Substitutions in a nanobody against a Burkholderiaceae outer membrane protein

The target is an outer membrane protein beta-barrel domain-containing protein from Burkholderiaceae.

Target sequence: MRVRLLTVAIWLASNCVYAQEIATTPERTTADAPPPAWSFLATGFWNMPRQEGSYGSGIFAADHGQLHLEARVNYEAIHAQSGFVGWSFSGGETFQYKVTPIVGFVAGSAHGPIAGMEASLAVGKFDYYIEAEYLPGTGTTTPYTYAWNELAYRPVPWLRFGFVAQRTRIYGGEREFQRGGLLQLTFGKVTGSVYWFNPKSQEQVVIAALTVAF

Starting nanobody, numbered sequentially along the chain: DVQLVESGGGLVQPGGSLRLSCAASGRTFSYYTMGWFRQAPGKEREFVVAISKHGMTEDAVSLEGRFTISRDNAKNTVYLQINSLRPEDTAVYYCASILDVFNPFWGVPNYYNYWGQGTLVTVSS

Computed backbone of the complex, before any changes:
């Protein structure tokens, strides 16, 4: 469940990275056309649940054209690590979108193959993000699903804020629903983020994050 | 065949002003973020200013607001107004564009998909 809060920061960092217009951006000549560049995002999180001890987590993302790669620590569970590969599709003009199906593998305290999809939509200064992930059970790992949603407003380039909601379901086990607010500030290559889940409750979690783009 | 072509560079005196233009062809850039970078001799390419599809702008704090970006979507053209020119503003100035509308990192060159060839600005007395 706390590992699912990290997905928000990854999504914001990853989905703030470029998307090529798919299939509609042909290479015409090579004389002055720049080659696709690699871009990277590194995010660190500090998780402060009210009822438990604080812990850290981290995510590294890399993009090249439509190719999307992620490596994560303490994401799916504390003491777990994962890697993903995905392919980004984007388009639109007044209504713009980016959709990235991903597949990967989790190792450590949770293990097994995992699949998901990340989708971003923008109209005007509003954006919406959804991530859905499924880890099918192996003989030793219980299946689970994750659903994550953000609805945000970006009035100026350096400020994004809005609402976030997450649901985690572990089959035969615990369910959790978290909701709250998010605030992000971006200056140059750096985004600072704060998430405030379940305010004024015993299930309150505050997450601070720092993302560096390069 | 997408092209960004800068113009308007030249020799100016300190304290003067200059307006650069970036004409785009091969596609409409009205839905994308456009930016200006500069590169002085022996230095890395440096972010100057950018403008969103909605006309929102972000500039490099170190440039003290002396650089103003604007766009004319009907002409598929972006402008850079440089005021109170200083010798340290001597550089090649580049126009560039970001296609990913979800990207807030406008100061990072690796996110720009198209680049012009540059126009030289020289500031000397």
């Amino acid at each position: 469940m706390r590992v699912r809060l990290l997905t928000v920061a990854i999504w914001l960092a990853s989905n703030c990275v470029y998307a090529q217009e798919i299939a509609t951006t042909p290479e015409r000549t090579t004389a002055d056309a720049p080659p696709p560049a690699w871009s990277f995002l590194a995010t660190g999180f500090w998780n402060m649940p009210r009822q438990e001890g604080s812990y850290g987590s981290g995510i590294f993302a890399a993009d090249h054209g439509q190719l999307h790669l992620e490596a994560r620590v303490n994401y799916e569970a504390i003491h777990a690590q994962s890697g993903f590969v995905g392919w980004s599709f984007s388009g639109g003009e007044t209504f713009q979108y980016k959709v990235t199906p991903i597949v990967g593998f989790v190792a450590g305290s949770a293990h097994g193959p995992i699949a998901g999809m990340e989708a971003s939509l923008a109209v005007g200064k509003f954006d919406y993000y959804i991530e859905a992930e499924y880890l099918p059970g192996t003989g030793t790992t219980t299946p689970y699903t994750y659903a994550w949603n953000e609805l945000a407003y970006r009035p100026v380039p350096w400020l994004r804020f809005g609402f976030v909601a997450q649901r985690t379901r572990i089959y035969g086990g615990e369910r959790e629903f978290q909701r709250g607010g998010l605030l992000q500030l971006t200056f140059g290559k750096v985004t600072g983020s704060v998430y405030w889940f379940n305010p004024k409750s015993q299930e309150q979690v505050v997450i601070a994050a720092l993302t560096v783009a390069f | 065949d997408v092209q960004l072509v800068e113009s308007g560079g030249g020799l100016v005196q300190p304290g003067g002003s200059l307006r650069l233009s970036c004409a785009a062809s091969g596609r409409t850039f009205s839905y994308y973020t456009m930016g200006w970078f500069r590169q002085a001799p022996g230095k890395e390419r440096e972010f100057v200013v950018a403008i969103s599809k909605h006309g929102m702008t972000e500039d490099a704090v170190s440039l003290e607001g002396r650089f103003t970006i604007s766009r004319d979507n009907a002409k598929n053209t972006v402008y850079l107004q440089i005021n109170s020119l200083r010798p340290e503003d001597t550089a090649v100035y580049y126009c560039a564009s970001i296609l990913d509308v979800f990207n807030p990192f406008w100061g990072v060159p690796n996110y720009y998909n198209y680049w012009g060839q540059g126009t030289l600005v020289t500031v000397s007395s």

All structures and effects on binding described here are computed predictions, not measurements.

Step 1. Problem: The starting nanobody is the current lead. What happens when its CDR3 residue Phe102 changes to Leu? Solution: Predicted affinity falls. The phenylalanine lies across target strand residues Tyr97, Lys98, Ser120, Leu121, Ala122 and Asp127, whereas leucine reaches only Ser120 and Ala122. The pose shifts, and binder Phe105 loses target Val190. A broad, flat ring probably covers this surface better than a branched side chain.

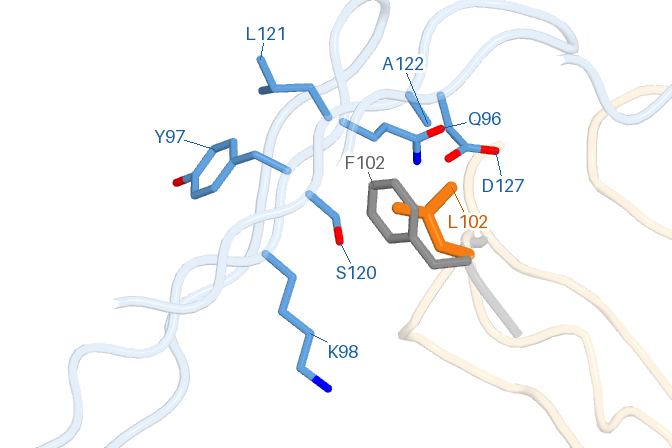
Binder Phe102 to Leu beside target Tyr97, Lys98, Ser120 and Ala122, with the old side chain gray, the new one orange and target residues blue. The close-ups each come from a single predicted structure, whose polar contacts are dashed; the text counts only contacts that most of the models share.

Step 2. Problem: How does the nanobody fare with Tyr31 to Asn in CDR1 and Asp100 to Phe in CDR3? Solution: It is a far poorer predicted binder, with no reliable placement on the target. In the current lead, Tyr31 touches target Glu93, while Asp100 forms a salt bridge with target Lys98 and a hydrogen bond to the target's Tyr18 backbone. Phenylalanine's side chain can make neither bond, although this step cannot separate the two substitutions.

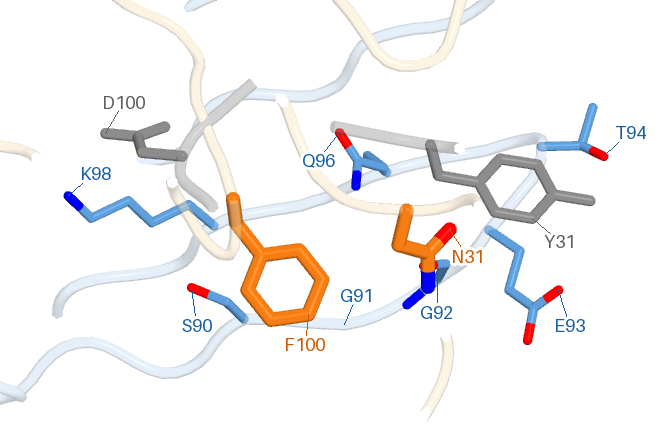
Binder Tyr31 to Asn and Asp100 to Phe, with target Glu93, Gln96 and Lys98.

Step 3. Problem: What follows from Tyr31 to His in CDR1, together with Val101 to Ser and Asn110 to Lys in CDR3? Solution: The modelled interface deteriorates sharply, and the pose becomes uncertain. The original residues meet different parts of the target: Tyr31 touches Glu93, Val101 rests on Gln96, and Asn110 touches Ser39 and hydrogen-bonds to the Trp38 backbone. Any of the substitutions could be responsible.

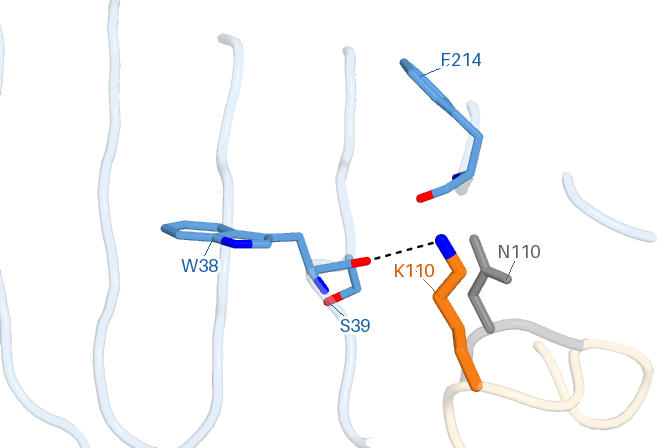
Binder Asn110 to Lys, with target Trp38, Ser39 and Phe214.

Step 4. Problem: What is the effect of binder Asp100 to Val alone? Solution: Predicted affinity falls steeply, and no dependable pose emerges. Valine is close to aspartate in size but cannot pair with target Lys98 or offer a side-chain hydrogen bond. Together with step 2, this suggests that the position needs a polar, probably acidic, group.

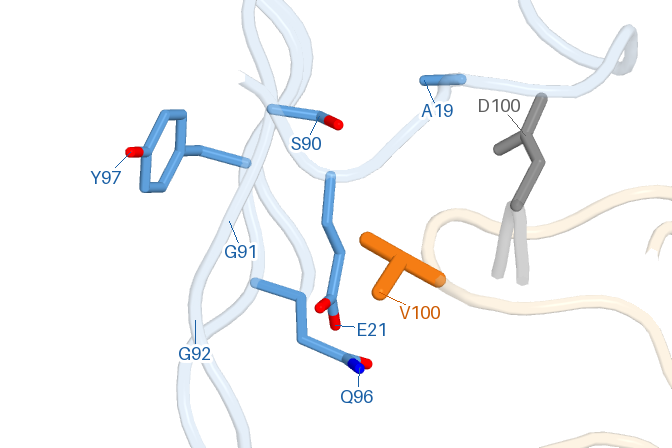
Binder Asp100 to Val, overlaid on the earlier pose near target Gly91, Gln96 and Tyr97.

Step 5. Problem: What does Tyr32 to Gln in CDR1 do? Solution: Predicted affinity is about the same. Neither side chain makes lasting contact with the target, so there seems to be little to gain or lose. The current lead keeps Tyr32.

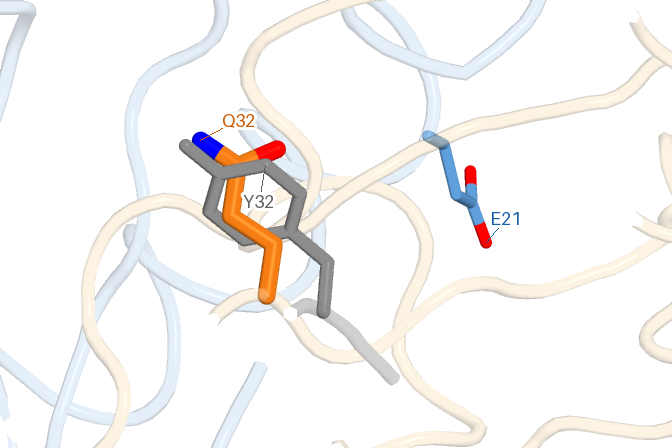
Binder Tyr32 to Gln, with target Glu21.

Step 6. Problem: How do Tyr31 to Gly in CDR1 and Leu99 to Met and Phe102 to Ala in CDR3 act together? Solution: The variant is a poorer predicted binder. In a shifted pose, Gly31 trades target Glu93 for a backbone hydrogen bond to Gln96, and Met99 meets target Gly91, whereas leucine only grazed Gln20. Ala102 touches target Asp127 and bonds through its backbone to Arg154, but the ring's wide coverage is gone, as is binder Asp100's salt bridge. These losses plausibly outweigh the gains, though no substitution is isolated.

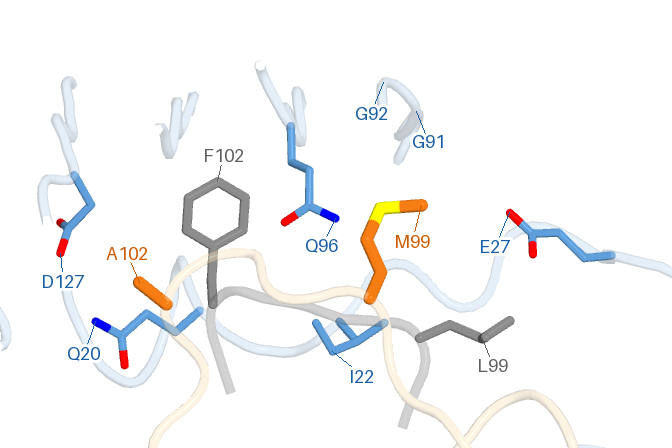
Binder Leu99 to Met and Phe102 to Ala, with target Gln20, Gly91, Gln96 and Asp127.

Step 7. Problem: What happens with binder Tyr32 to Leu? Solution: The modelled interface holds roughly steady. Like tyrosine and glutamine, leucine finds no consistent partner on the target. Binder Asp100 gains some packing against target Lys98, without evident benefit, and the current lead stands.

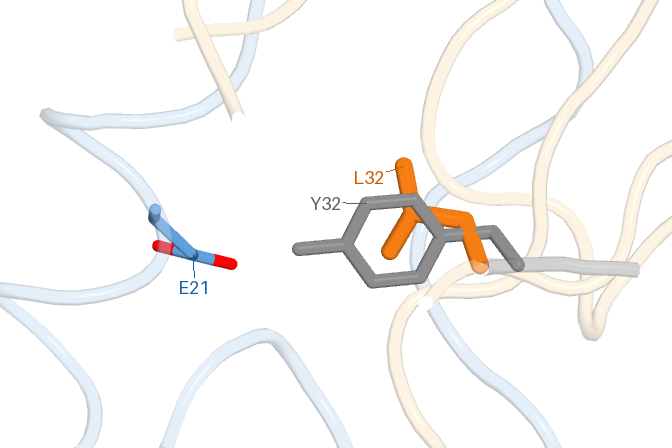
Binder Tyr32 to Leu, with target Glu21.

Step 8. Problem: What comes of Lys53 to Gly in CDR2 combined with Phe102 to Trp in CDR3? Solution: Predicted affinity barely moves, so neither is kept. Gly53 gives up lysine's hydrogen bond to target Gln96, while Trp102 covers the phenylalanine's whole patch and Gln96 too. As the pose shifts, binder Tyr31 bonds to target Thr94, and binder Asn110 loses its bond to target Trp38. A larger ring appears to fit at 102, although opposing effects may be cancelling.

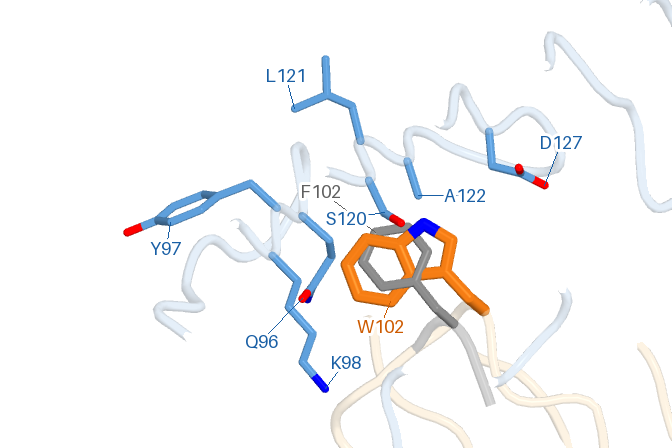
Binder Phe102 to Trp, with target Gln96, Tyr97, Lys98, Ser120 and Ala122.

Step 9. Problem: How does the nanobody respond to Asn110 to Leu in CDR3? Solution: Its modelled interface deteriorates greatly, leaving no trustworthy pose. Leucine resembles asparagine in shape but lacks the amide that can bond to the target's Trp38 backbone. Yet step 8 lost that bond with no net cost, so the contacts do not fully explain this result. Asparagine may also help shape CDR3.

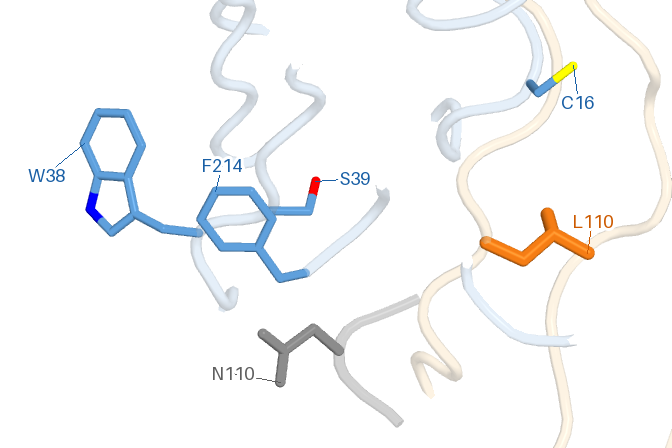
Binder Asn110 to Leu, overlaid on the earlier pose beside target Trp38, Ser39 and Phe214.

Step 10. Problem: What is the result of pairing binder Phe102 to Val with Asn110 to Phe? Solution: This is a much poorer predicted binder, and it cannot be placed with confidence. Valine removes the ring that spans the target's strands around Lys98 and Ser120, while phenylalanine replaces the small amide beside target Ser39. Single substitutions at both positions have already lowered predicted affinity, so both may contribute.

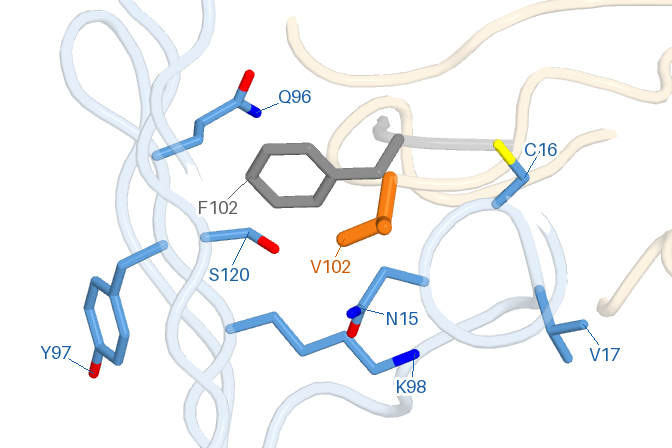
Binder Phe102 to Val, overlaid on the earlier pose with target Tyr97, Lys98 and Ser120.

Step 11. Problem: What does binder Phe102 to Lys do alone? Solution: Predicted affinity falls a long way, and the pose is unresolved. Although the target patch includes acidic Asp127, a flexible, charged chain seems a poor replacement for a ring. It may also repel target Lys98 or compete with it for binder Asp100.

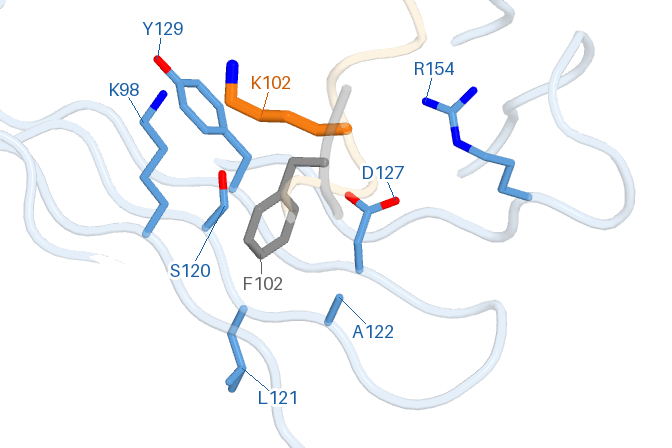
Binder Phe102 to Lys, with target Lys98, Ser120, Asp127 and Arg154.

Step 12. Problem: What is the effect of Phe105 to Tyr in CDR3? Solution: Predicted affinity rises, and this variant becomes the current lead. The ring still rests against target Leu41, Thr186, Lys189, Thr191 and Ala213, losing only Val190, and now there is a hydrogen bond to Thr191. Binder Asp100 also packs against target Lys98. Tyrosine likely suits this mix of nonpolar and hydroxyl-bearing residues because it adds a polar tip while keeping the ring.

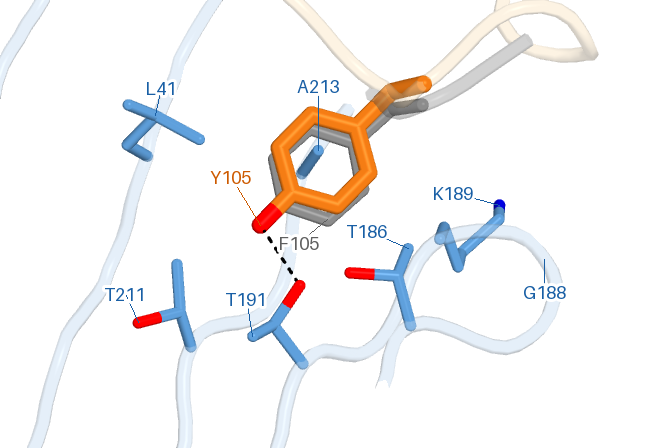
Binder Phe105 to Tyr, with target Leu41, Thr186, Lys189, Thr191 and Ala213.

Step 13. Problem: How does the current lead fare with Lys53 to Trp in CDR2 and Tyr111 to Gln in CDR3? Solution: The modelled interface improves, and both are carried forward. Trp53 loses lysine's hydrogen bond to target Gln96 but lies against Gln96 and Gly124. Gln111 gives up target Ser39, retains Ala213 and the bond to the Phe40 backbone, and adds a bond to the Phe214 backbone. The pose shifts, costing binder Tyr31 a backbone bond to target Gln96 and binder Asn110 its contact with target Ser39. Either the broad ring or the bridging amide could account for the gain.

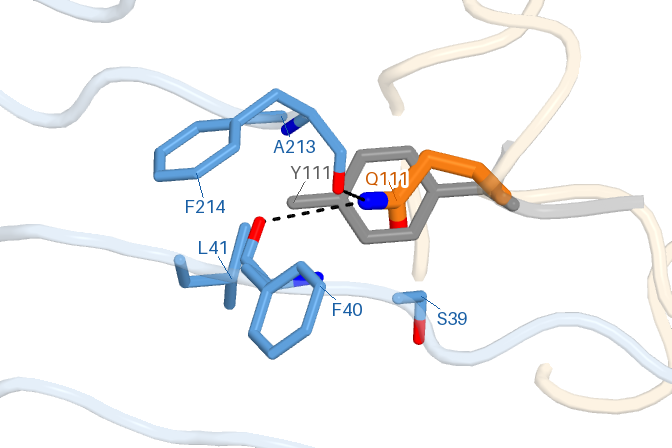
Binder Tyr111 to Gln, with the old binder overlaid on the new pose beside target Phe40, Ala213 and Phe214.

Step 14. Problem: What follows from His54 to Asn and Gly55 to Asp in CDR2, plus Gly107 to Gln in CDR3? Solution: The result is a better predicted binder and becomes the current lead. Asn54 keeps histidine's hydrogen bond to the backbone of target loop residue Gly124, with less packing. Asp55, like glycine, has no stable contact, while Gln107 newly reaches target Gly188. Binder Trp53 gains target Ala122 and binder Met56 gains target Arg154, though binder Pro104 leaves target Thr186. The added packing may help, but the credit cannot be divided.

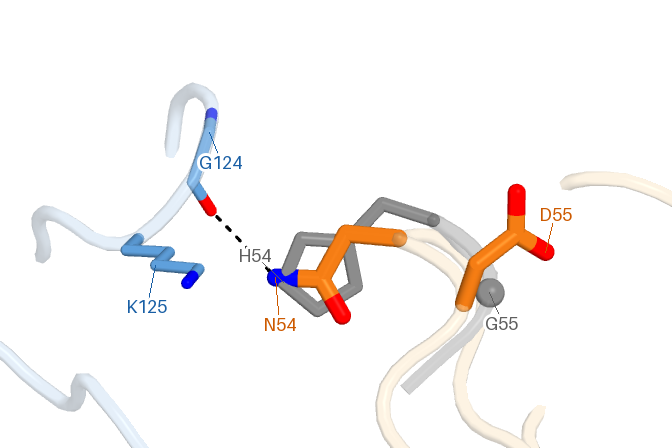
Binder His54 to Asn and Gly55 to Asp, with target Gly124 and Lys125.

Step 15. Problem: What happens when binder Val101 changes to Gln? Solution: Predicted affinity is essentially unchanged, and valine stays. Valine simply touches target Gln96, whereas glutamine hydrogen-bonds to it and to the Gly91 and Tyr97 backbones. The pose shifts, however: binder Trp53 gains target Gly124, and binder Tyr31 moves from target Gly92 and Glu93 to Ser90 and Gly91, losing a hydrogen bond to Glu93. The gains and losses appear to balance.

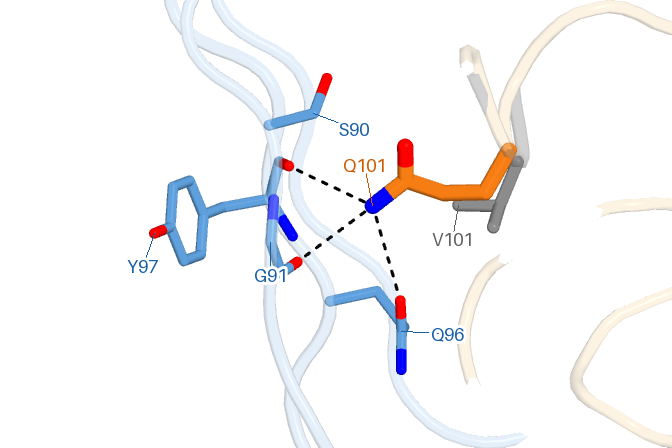
Binder Val101 to Gln, with target Ser90, Gly91, Gln96 and Tyr97.

Step 16. Problem: How do binder Tyr31 to Arg and Gln111 to Phe compare with the current lead? Solution: The modelled interface is much the same, and neither is adopted. Tyr31 contacts target Gly92, Glu93 and Gln96; arginine touches Gly91 and Gly92 and, despite its charge, forms no salt bridge with Glu93. Phe111 exchanges glutamine's bonds to the target backbone for packing across Ser39, Leu41 and Ala213, and binder Asn110 regains target Ser39. Packing may compensate for the lost bonds.

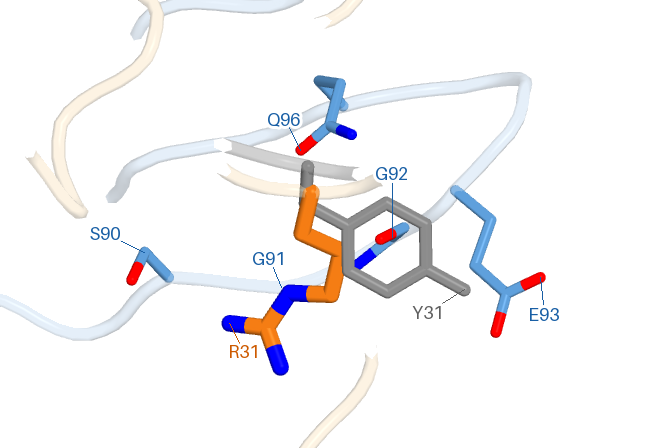
Binder Tyr31 to Arg, with target Gly91, Gly92, Glu93 and Gln96.

Step 17. Problem: What if binder Tyr31 to Arg is paired with Val101 to Pro? Solution: Predicted affinity stays level, and the current lead is retained. In a shifted pose, Arg31 lies against target Gly91, Gly92 and Gln96, without tyrosine's bond to Glu93. Proline touches target Gln96 as valine does. Both positions seem to allow some variety.

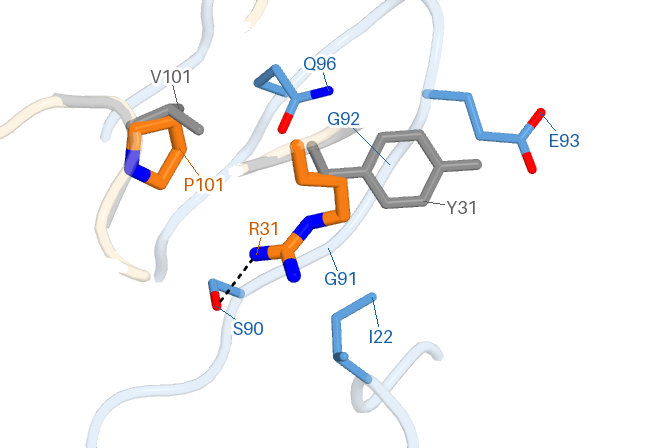
Binder Tyr31 to Arg and Val101 to Pro, with target Gly91, Gly92, Glu93 and Gln96.

Step 18. Problem: What does binder Tyr105 to Arg do? Solution: The modelled interface deteriorates, so tyrosine stays. Arginine keeps the hydrogen bond to target Thr191 and contact with Leu41 and Ala213, but no longer packs against Thr186, Lys189 or Thr191. The pose shifts: binder Pro104 gains target Arg154, while binder Tyr31 loses its bond to target Glu93 and binder Val108 leaves target Phe214. The hydrogen bond apparently cannot make up for the missing ring.

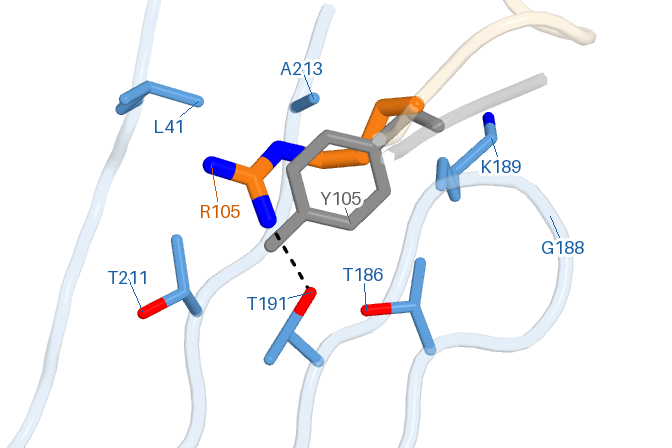
Binder Tyr105 to Arg, with target Leu41, Thr186, Lys189, Thr191 and Ala213.

The best design overall comes from step 14. It carries Lys53 to Trp, His54 to Asn, Gly55 to Asp, Phe105 to Tyr, Gly107 to Gln and Tyr111 to Gln, and is a far better predicted binder than the starting nanobody, with a confidently modelled interface.

Its sequence: DVQLVESGGGLVQPGGSLRLSCAASGRTFSYYTMGWFRQAPGKEREFVVAISWNDMTEDAVSLEGRFTISRDNAKNTVYLQINSLRPEDTAVYYCASILDVFNPYWQVPNQYNYWGQGTLVTVSS

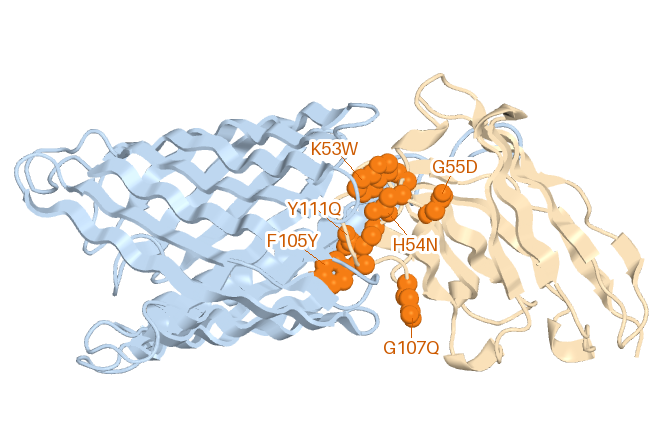
The whole final complex, with the target pale blue, the binder pale orange and side chains that differ from the start as orange spheres.

For this target, the predictions favor two aromatic anchors in CDR3. Binder position 102 suits phenylalanine, or possibly tryptophan, across the target's strands at Gln96 to Lys98 and Ser120 to Ala122. Position 105 suits tyrosine, which packs between target Leu41, Thr186 and Ala213 and bonds to Thr191. They also favor keeping binder Asp100 opposite target Lys98, and keeping binder Asn110, although its role is less clear.

Around this core, the predictions favor binder Trp53 with Gln111, and Asn54 with Asp55 and Gln107, but only as groups. Binder positions 31, 32 and 101 accept some variation without predicted gain. The changes to avoid are nonaromatic side chains at 102, arginine at 105, and hydrophobic replacements for Asp100 or Asn110.